# Maturing a Minibinder Against SdhE, One Mutant at a Time

The target is the FAD assembly factor SdhE from Hyphomicrobiales.

Target sequence: MTADNAPESPRTVRLKRLKYQSWHRGTKEMDLIFGHFANQEMENLTEEELQQFEALLEVLDTTAYNWICGVEKTPEEFNTPLFKRICSFKQLKGTVLRDDL

Starting binder, the first template: SPMKAAKEIAKQFPSLSTKELKKYLKIYYRLAKENEGDPEKHEAYGFLAFQILRELNRRKEAAAQ

In silico complex, binder last:
């Protein structure tokens, strides 16, 4: 494809790196939770949301998973609207609205 | 399209056994990882694996009350 073969912006490079990190966590559950979220949402994240996502990716996977599943209380600094969207896999409003069915 | 087909396949997940879902989770997860260089396939397989994970989690929570 030659029409849009421009050099990648710094943001595009950053998003590609973060998408790779999201899919290479070490368990299939964490890969799917973070990776699928990244596939669906990351291009539309604000800078603030992107920083929150980056911070969450630095948390130990078992700790983050326990928060997502509700086994442990999520610390307030991580309990952002972004985090709640990531937790949506426990709710029927994952990546597809009901009318899409 | 791969995503359109994936959405149709995912409609069947509630009717599959937990054992079948665990088998397909491993398959679709592997396919998503193997196709990271093909965005359309990667996203479709990732979607399928993720939908299975959601259904399995729903069943696990239902069993725990």
């Amino acid at each position: 494809m030659t029409a849009d073969n421009a050099p990648e912006s710094p943001r595009t490079v950053r998003l590609k790196r973060l998408k790779y990190q999201s899919w290479h966590r070490g368990t299939k559950e964490m890969d799917l939770i973070f990776g699928h979220f990244a596939n669906q949402e990351m291009e539309n994240l604000t800078e603030e949301e992107l920083q929150q996502f980056e911070a969450l990716l630095e948390v130990l996977d078992t700790t983050a998973y326990n928060w997502i599943c509700g086994v442990e209380k999520t610390p307030e600094e991580f309990n952002t609207p972004l985090f709640k969207r990531i937790c949506s896999f426990k709710q029927l409003k994952g990546t597809v609205l009901r009318d899409d069915l | 399209s791969p995503m359109k087909a994936a959405k149709e396949i995912a409609k069947q997940f509630p009717s599959l056994s937990t054992k079948e879902l665990k088998k397909y989770l491993k398959i679709y997860y592997r396919l998503a990882k193997e196709n990271e260089g093909d965005p359309e396939k990667h996203e479709a397989y990732g979607f399928l694996a993720f939908q299975i994970l959601r259904e399995l989690n729903r069943r696990k929570e239902a069993a725990a009350q």

Structures and outcomes here are all computed, not measured: "ahead" and "behind" refer to predicted interface scores, not to affinities from an experiment.

## 1. Phe47 and Phe50

The first mutant carries histidine in place of Phe47 and glutamine in place of Phe50, both on the binder's third helix. In the template, Phe47 rests against target His36, while Phe50 reaches Leu32, His36 and Phe89.

The mutant comes out far behind in the prediction, and the template stays. The model finds no pose it trusts, so no new contacts can be read. A likely reason is that two greasy aromatic rings give way to more polar side chains on a partly nonpolar surface.

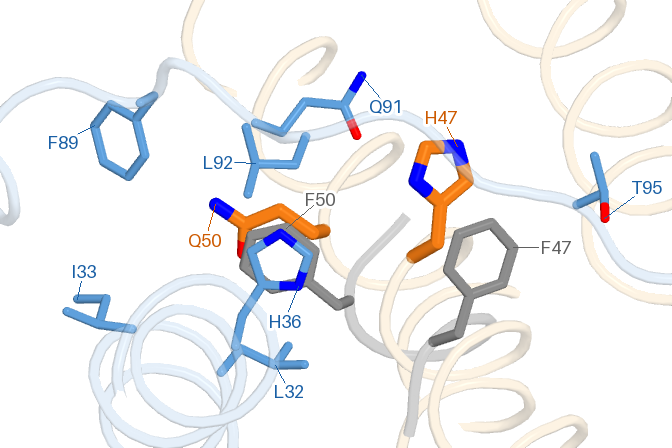
Glutamine in place of Phe50 and histidine in place of Phe47 (old side chains gray, new ones orange, target blue), near target Leu32, His36 and Phe89. Here and below, any dashes link polar atoms that lie close in one sampled model; the text follows the consensus of the predictions, so the two can differ.

## 2. Phe50 and Asn57

Here methionine stands in place of Phe50 and glutamate in place of Asn57, further along the same helix. Phe50 has the contacts just described; Asn57 only grazes target Lys90.

The mutant scores far below the template, which is kept. Yet Met50 still touches Leu32, His36 and Phe89 and adds Ile33, and binder Lys33 now lies against Trp23. Glu57 has no lasting contact, and the pose shifts. The contacts alone don't explain so large a drop.

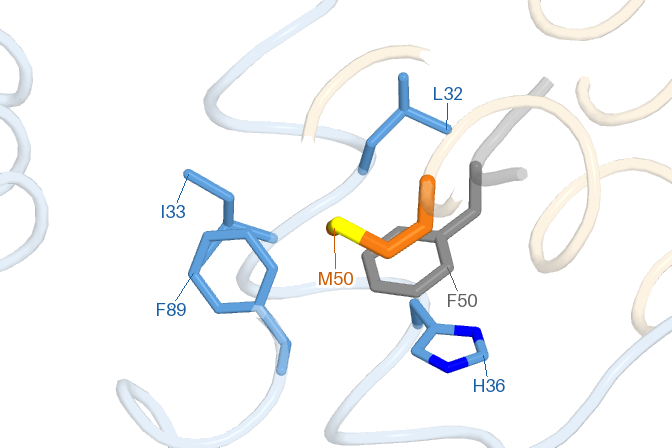
Methionine in place of Phe50, with target Leu32, Ile33, His36 and Phe89.

## 3. Glu36, His42, Glu43 and Phe47

Four edits arrive together: glycine in place of Glu36, in the loop before helix 3, and tyrosine in place of His42, Glu43 and Phe47 on that helix. Glu36 skims target Trp23 and His24. His42 hydrogen-bonds to Trp23 and Asn39 and also lies against Trp23. Glu43 sits against Asn39, and Phe47 against His36.

In the prediction this mutant falls far behind, without a reliable pose, so the template remains. Perhaps three bulky tyrosines crowd the helix, but the edits can't be judged separately.

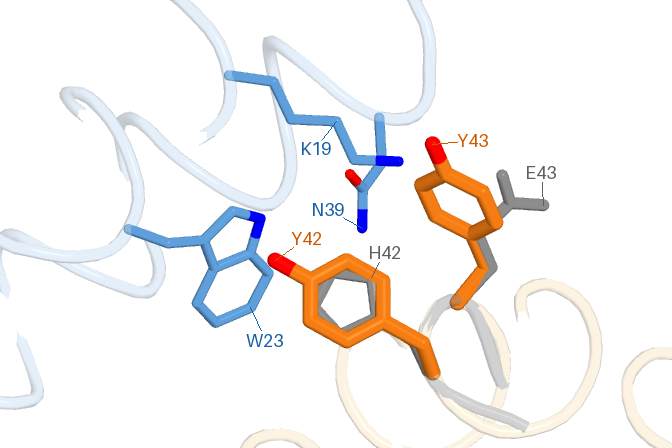
Tyrosine in place of His42 and Glu43, laid onto the template's pose near target Lys19, Trp23 and Asn39.

## 4. Ala32 and Ala49

This mutant has tryptophan in place of Ala32, on helix 2, and isoleucine in place of Ala49, on helix 3. Both alanines are small and close to the target: Ala32 meets Trp23, and Ala49 meets Leu32.

The score lands far below the template's, and the template carries on. Again the model offers no dependable pose. Size is the probable problem, since both edits add bulk where the helices already sit close, though either one could be responsible.

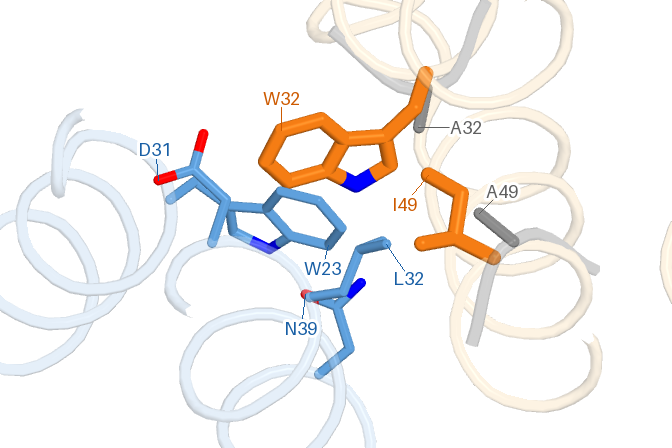
Tryptophan in place of Ala32 and isoleucine in place of Ala49, laid onto the template's pose near target Trp23 and Leu32.

## 5. Lys11 and Gly46

Methionine in place of Lys11, on helix 1, is paired with serine in place of Gly46, on helix 3. Lys11 lies along target Leu101; Gly46 comes just within reach of Trp23, Leu32 and His36.

The mutant comes out behind in the prediction, plainly though not drastically, so the template holds. Met11 loses its steady contact. Ser46 and Lys33 now press on Trp23, while Ala32 leaves it, His42 loses its hydrogen bond to it, and Glu43 leaves Asn39. Even a small side chain at 46 may disturb this close packing, but the Lys11 edit could also contribute.

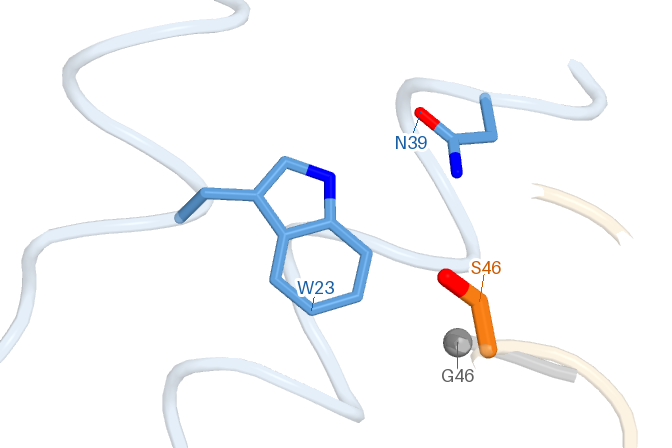
Serine in place of Gly46, with target Trp23 and Asn39.

## 6. Pro2 and Ala49

Leucine in place of Pro2, near the start of helix 1, comes with glycine in place of Ala49. Pro2 has no steady contact with the target, and Ala49 rests on Leu32.

This mutant scores above the template and becomes the new one, with both edits carried forward. Leu2 still touches nothing steadily, and Gly49 only brushes Leu32. Elsewhere, Arg54 gains contact with Lys90, including a hydrogen bond to its backbone. Removing bulk at 49 may let the helix settle better, but the share owed to Leu2 is unknown.

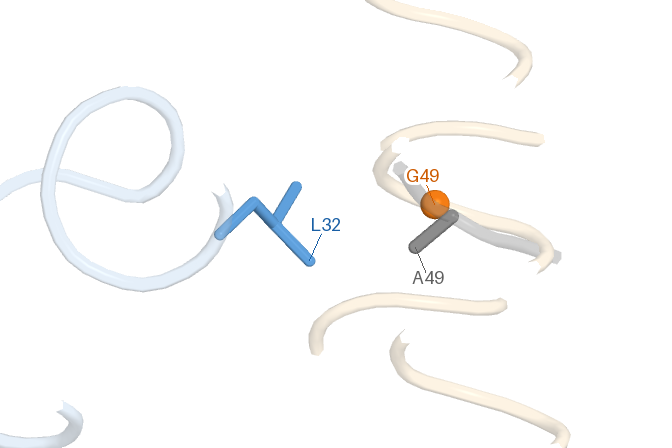
Glycine in place of Ala49, beside target Leu32.

## 7. Lys11, Glu36, Gly46 and Leu53

The edits are leucine in place of Lys11, threonine in place of Glu36, glutamine in place of Gly46 and lysine in place of Leu53. In the current template Lys11 has no steady contact, Glu36 skims Trp23 and His24, Gly46 approaches Trp23, Leu32 and His36, and Leu53 packs against Glu29 and Leu32.

The mutant ends far behind in the prediction, with no pose to rely on, and the template is unchanged. Lysine at 53 puts a charge where a nonpolar side chain met Leu32, a plausible cost among four changes that can't be separated.

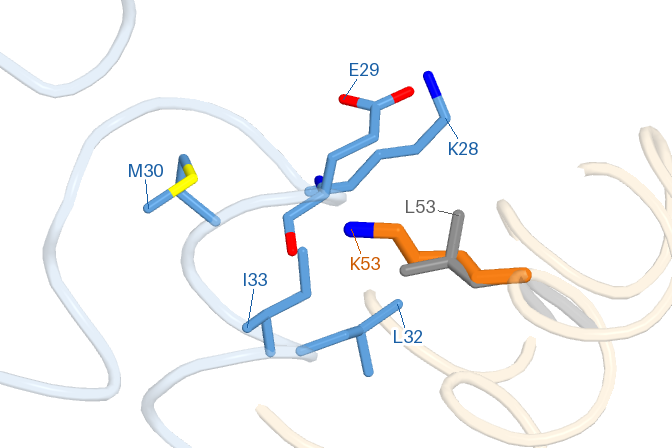
Lysine in place of Leu53, laid onto the template's pose near target Glu29 and Leu32.

## 8. Phe13, Lys33, Gln51 and Asn57

Tryptophan in place of Phe13, leucine in place of Lys33, histidine in place of Gln51 and serine in place of Asn57 make up this mutant. Phe13 and Gln51 have no steady target contact, and Asn57 grazes Tyr65 and Lys90. Lys33, on helix 2, does more: it forms a salt bridge with Asp31 and a hydrogen bond to the backbone of Trp23.

The computed score is far below the template's, no trusted pose appears, and the template stays. Leucine can't replace lysine's charge opposite Asp31, which may account for part of the loss.

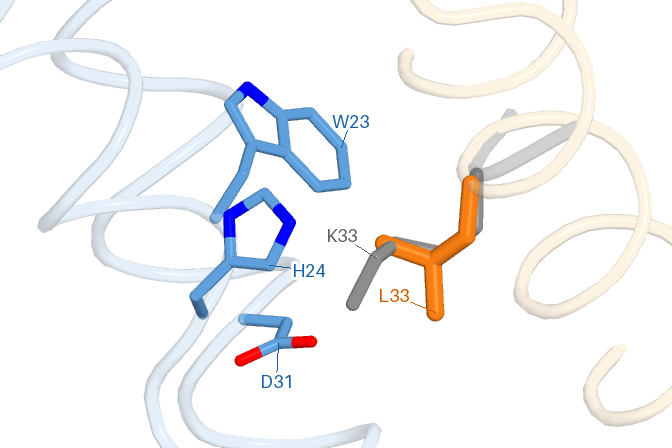
Leucine in place of Lys33, laid onto the template's pose near target Trp23, His24 and Asp31.

## 9. Lys33

Now one edit stands alone: asparagine in place of Lys33, the residue that pairs with target Asp31 and hydrogen-bonds to the backbone of Trp23.

The mutant comes out far behind in the prediction, and the template is retained. The model no longer settles on a believable pose. With nothing else changed, the drop belongs to this edit. Asparagine is polar but shorter and uncharged, so the likely loss is the salt bridge.

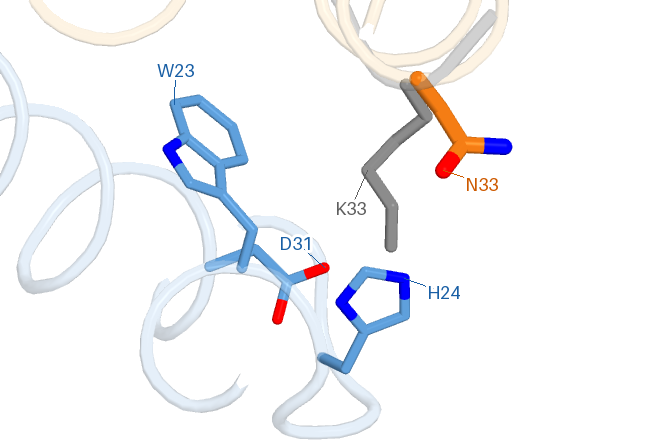
Asparagine in place of Lys33, laid onto the template's pose near target Trp23, His24 and Asp31.

## 10. Met3

Serine in place of Met3 is another single edit, on helix 1. Met3 makes only a glancing contact with target Gln40.

The mutant scores about level with the template, which therefore stays. Ser3 has no steady contact, and Phe50 loses a contact with Lys90. The near-tie fits a position at the margin of the interface, with little to lose.

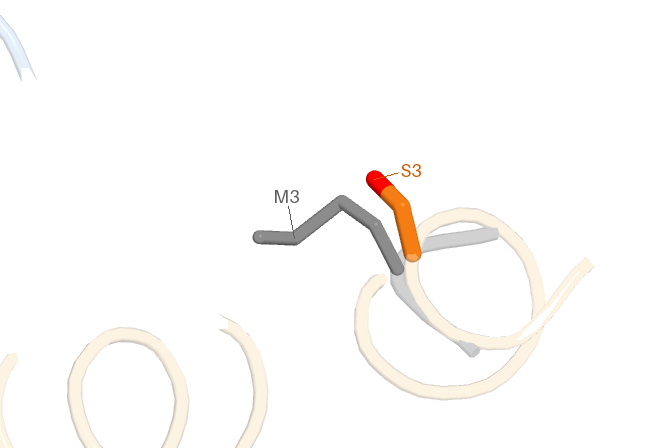
Serine in place of Met3, with the old binder laid onto the new pose and no target residue close enough to draw.

## 11. Asn57

Methionine in place of Asn57 is tested by itself. Asn57, towards the end of helix 3, lightly touches target Tyr65 and Lys90.

This mutant comes out ahead in the prediction, and Met57 joins the template. It packs on Cys69 as the pose shifts. Arg54 gains contact with Phe89, including a hydrogen bond to its backbone; Leu53 trades Leu32 for Ile33, and Phe50 gives up Lys90. The longer, nonpolar side chain probably finds packing that asparagine lacks.

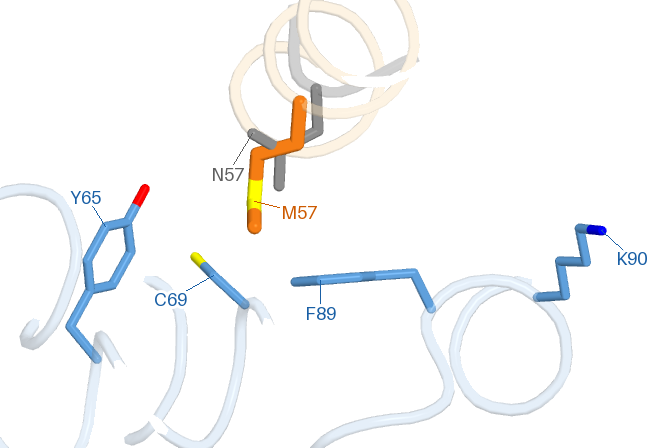
Methionine in place of Asn57, with target Tyr65, Cys69, Phe89 and Lys90.

## 12. Leu25, Lys33, Glu36 and Arg54

This mutant combines glutamate in place of Leu25, tyrosine in place of Lys33, threonine in place of Glu36 and alanine in place of Arg54. Leu25 packs on target Lys28. Lys33 pairs with Asp31 and both packs on Trp23 and hydrogen-bonds to its backbone. Glu36 skims Trp23 and His24, and Arg54 touches Phe89 and Lys90, with a hydrogen bond to the backbone of Phe89.

It scores far below the template, with no convincing pose, and the template stands. Tyrosine lacks lysine's positive charge and alanine can't make arginine's hydrogen bond, so lost polar contacts are a fair inference, though not one that ranks the four edits.

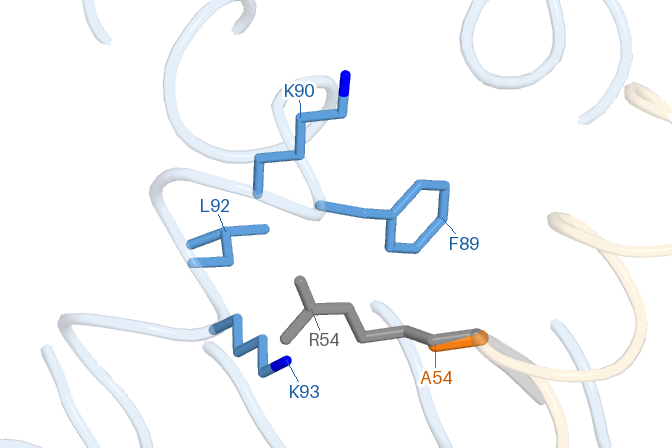
Alanine in place of Arg54, laid onto the template's pose near target Phe89 and Lys90.

## 13. Glu36

Methionine in place of Glu36 is the only edit. The loop glutamate just reaches target Trp23 and His24.

The mutant scores above the template, so Met36 is carried forward. It now packs firmly on the same two residues. A flexible, nonpolar side chain likely suits the face of an aromatic tryptophan better than a charged one.

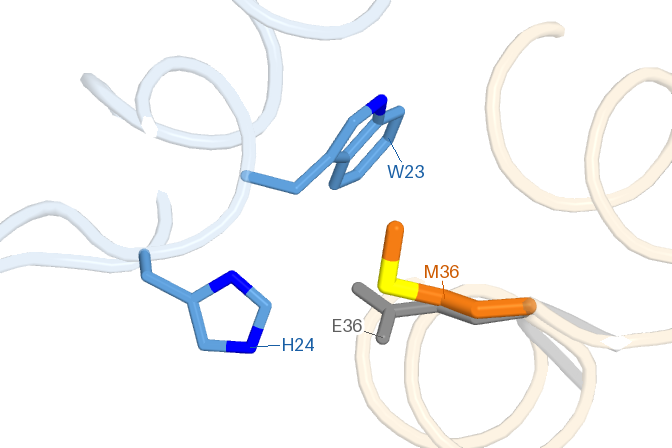
Methionine in place of Glu36, with target Trp23 and His24.

## 14. Met36 and Gly49

Leucine in place of Met36 is joined by isoleucine in place of Gly49. Met36 packs on Trp23 and His24, and Gly49 barely meets Leu32.

The mutant comes out far behind in the prediction, leaving the template as it is. Leu36 touches Lys19 and Trp23 but not His24; Ile49 packs on Leu32, and the binder takes a different pose. Bulk at 49 may push the helix out of place, but the edit at 36 isn't cleared.

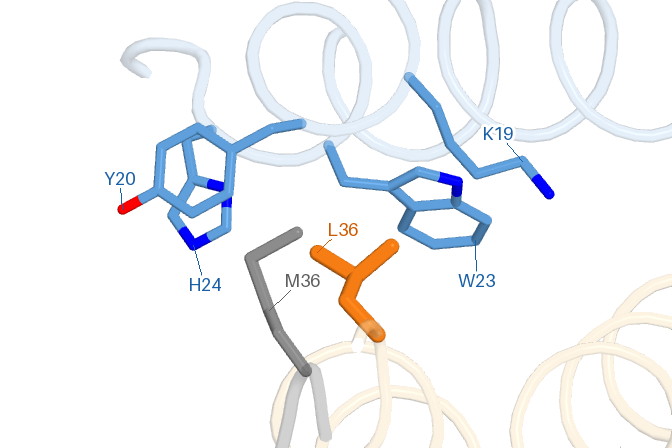
Leucine in place of Met36, with target Lys19, Tyr20, Trp23 and His24.

## 15. Lys26, Tyr29, Glu43 and Phe47

Four edits come together: aspartate in place of Lys26 and leucine in place of Tyr29 on helix 2, then phenylalanine in place of Glu43 and tyrosine in place of Phe47 on helix 3. Lys26 lies near target Lys28. Tyr29 packs on Lys28, Asp31 and Leu32 and hydrogen-bonds to Asp31. Glu43 meets Asn39, and Phe47 meets His36.

This mutant scores above the template and replaces it, with all four edits kept. Asp26 forms a salt bridge with Lys28, Leu29 adds Trp23 to its packing, Phe43 stays on Asn39, and Tyr47 moves to Leu101 as the pose shifts. Lys33 keeps its salt bridge but loses its contacts with Trp23. Swapping a like charge for an opposite one beside Lys28 probably helps, though no edit can claim the gain alone.

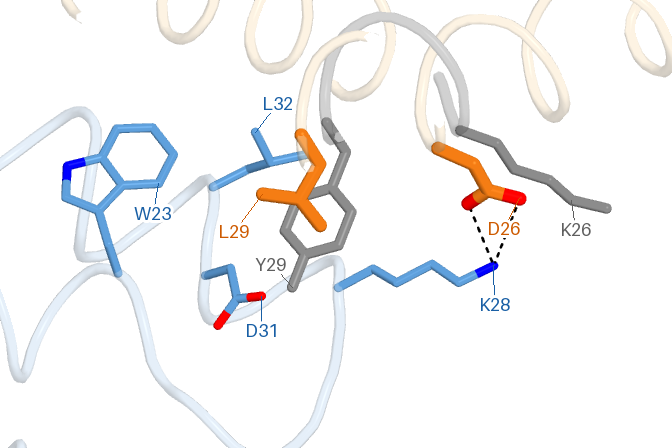
Leucine in place of Tyr29 and aspartate in place of Lys26, with target Trp23, Lys28, Asp31 and Leu32.

## 16. Leu29 and His42

Lysine in place of Leu29 is paired with asparagine in place of His42. Leu29 packs on Trp23, Lys28, Asp31 and Leu32; His42 packs on Lys19 and Trp23 and hydrogen-bonds to Trp23 and Asn39.

The mutant falls far behind in the prediction, has no trustworthy pose, and leaves the template in place. Lysine at 29 brings a positive charge near Lys28, and asparagine lacks histidine's ring; either could hurt.

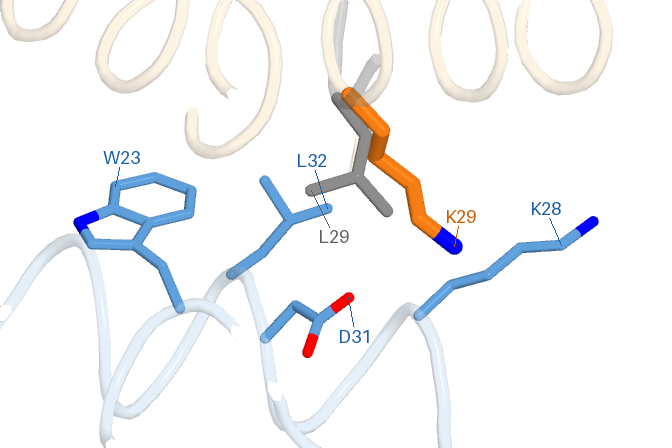
Lysine in place of Leu29, laid onto the template's pose near target Trp23, Lys28, Asp31 and Leu32.

## What this target wants from a binder

The overall best is the mutant from trial 15, predicted to be far ahead of the starting binder.

Final sequence: SLMKAAKEIAKQFPSLSTKELKKYLDIYLRLAKENMGDPEKHFAYGYLGFQILRELMRRKEAAAQ

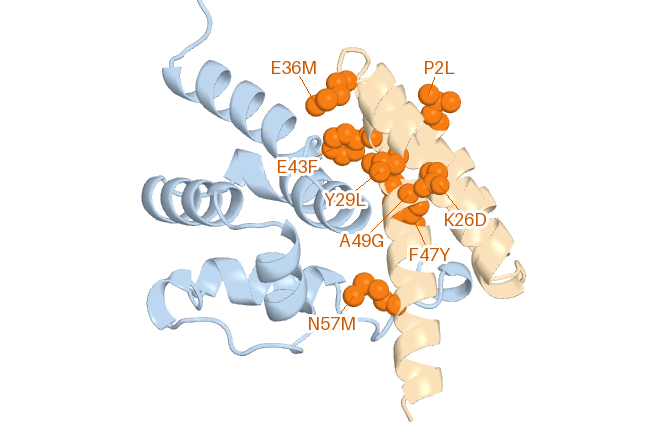
The whole final complex, target pale blue and binder pale orange, with side chains that differ from the start as orange spheres.

The predictions favor a positive charge at 33, facing target Asp31. Asparagine alone fails there, and leucine and tyrosine fail in company. Beside Lys28, the best design has a negative charge at 26 and a nonpolar leucine at 29, though both arrived in a group.

Around Trp23, methionine at 36 is the clearest gain; glycine, threonine and leucine there appear only in losing combinations. Histidine at 42 is worth keeping, since both mutants that replace it fall far behind, each with other edits.

On helix 3, the predictions favor phenylalanine at 50, leucine at 53 and arginine at 54, with less certainty because their replacements were never tested alone. Methionine at 57 does earn its place alone. Position 47 depends on context: tyrosine appears in both a losing and a winning group.

What to avoid is bulk where the helices run close to the target. Isoleucine at 49 loses twice and glycine wins once, always with a partner; tryptophan at 32 and larger side chains at 46 also appear only in losing mutants. Position 3, by contrast, seems to matter little.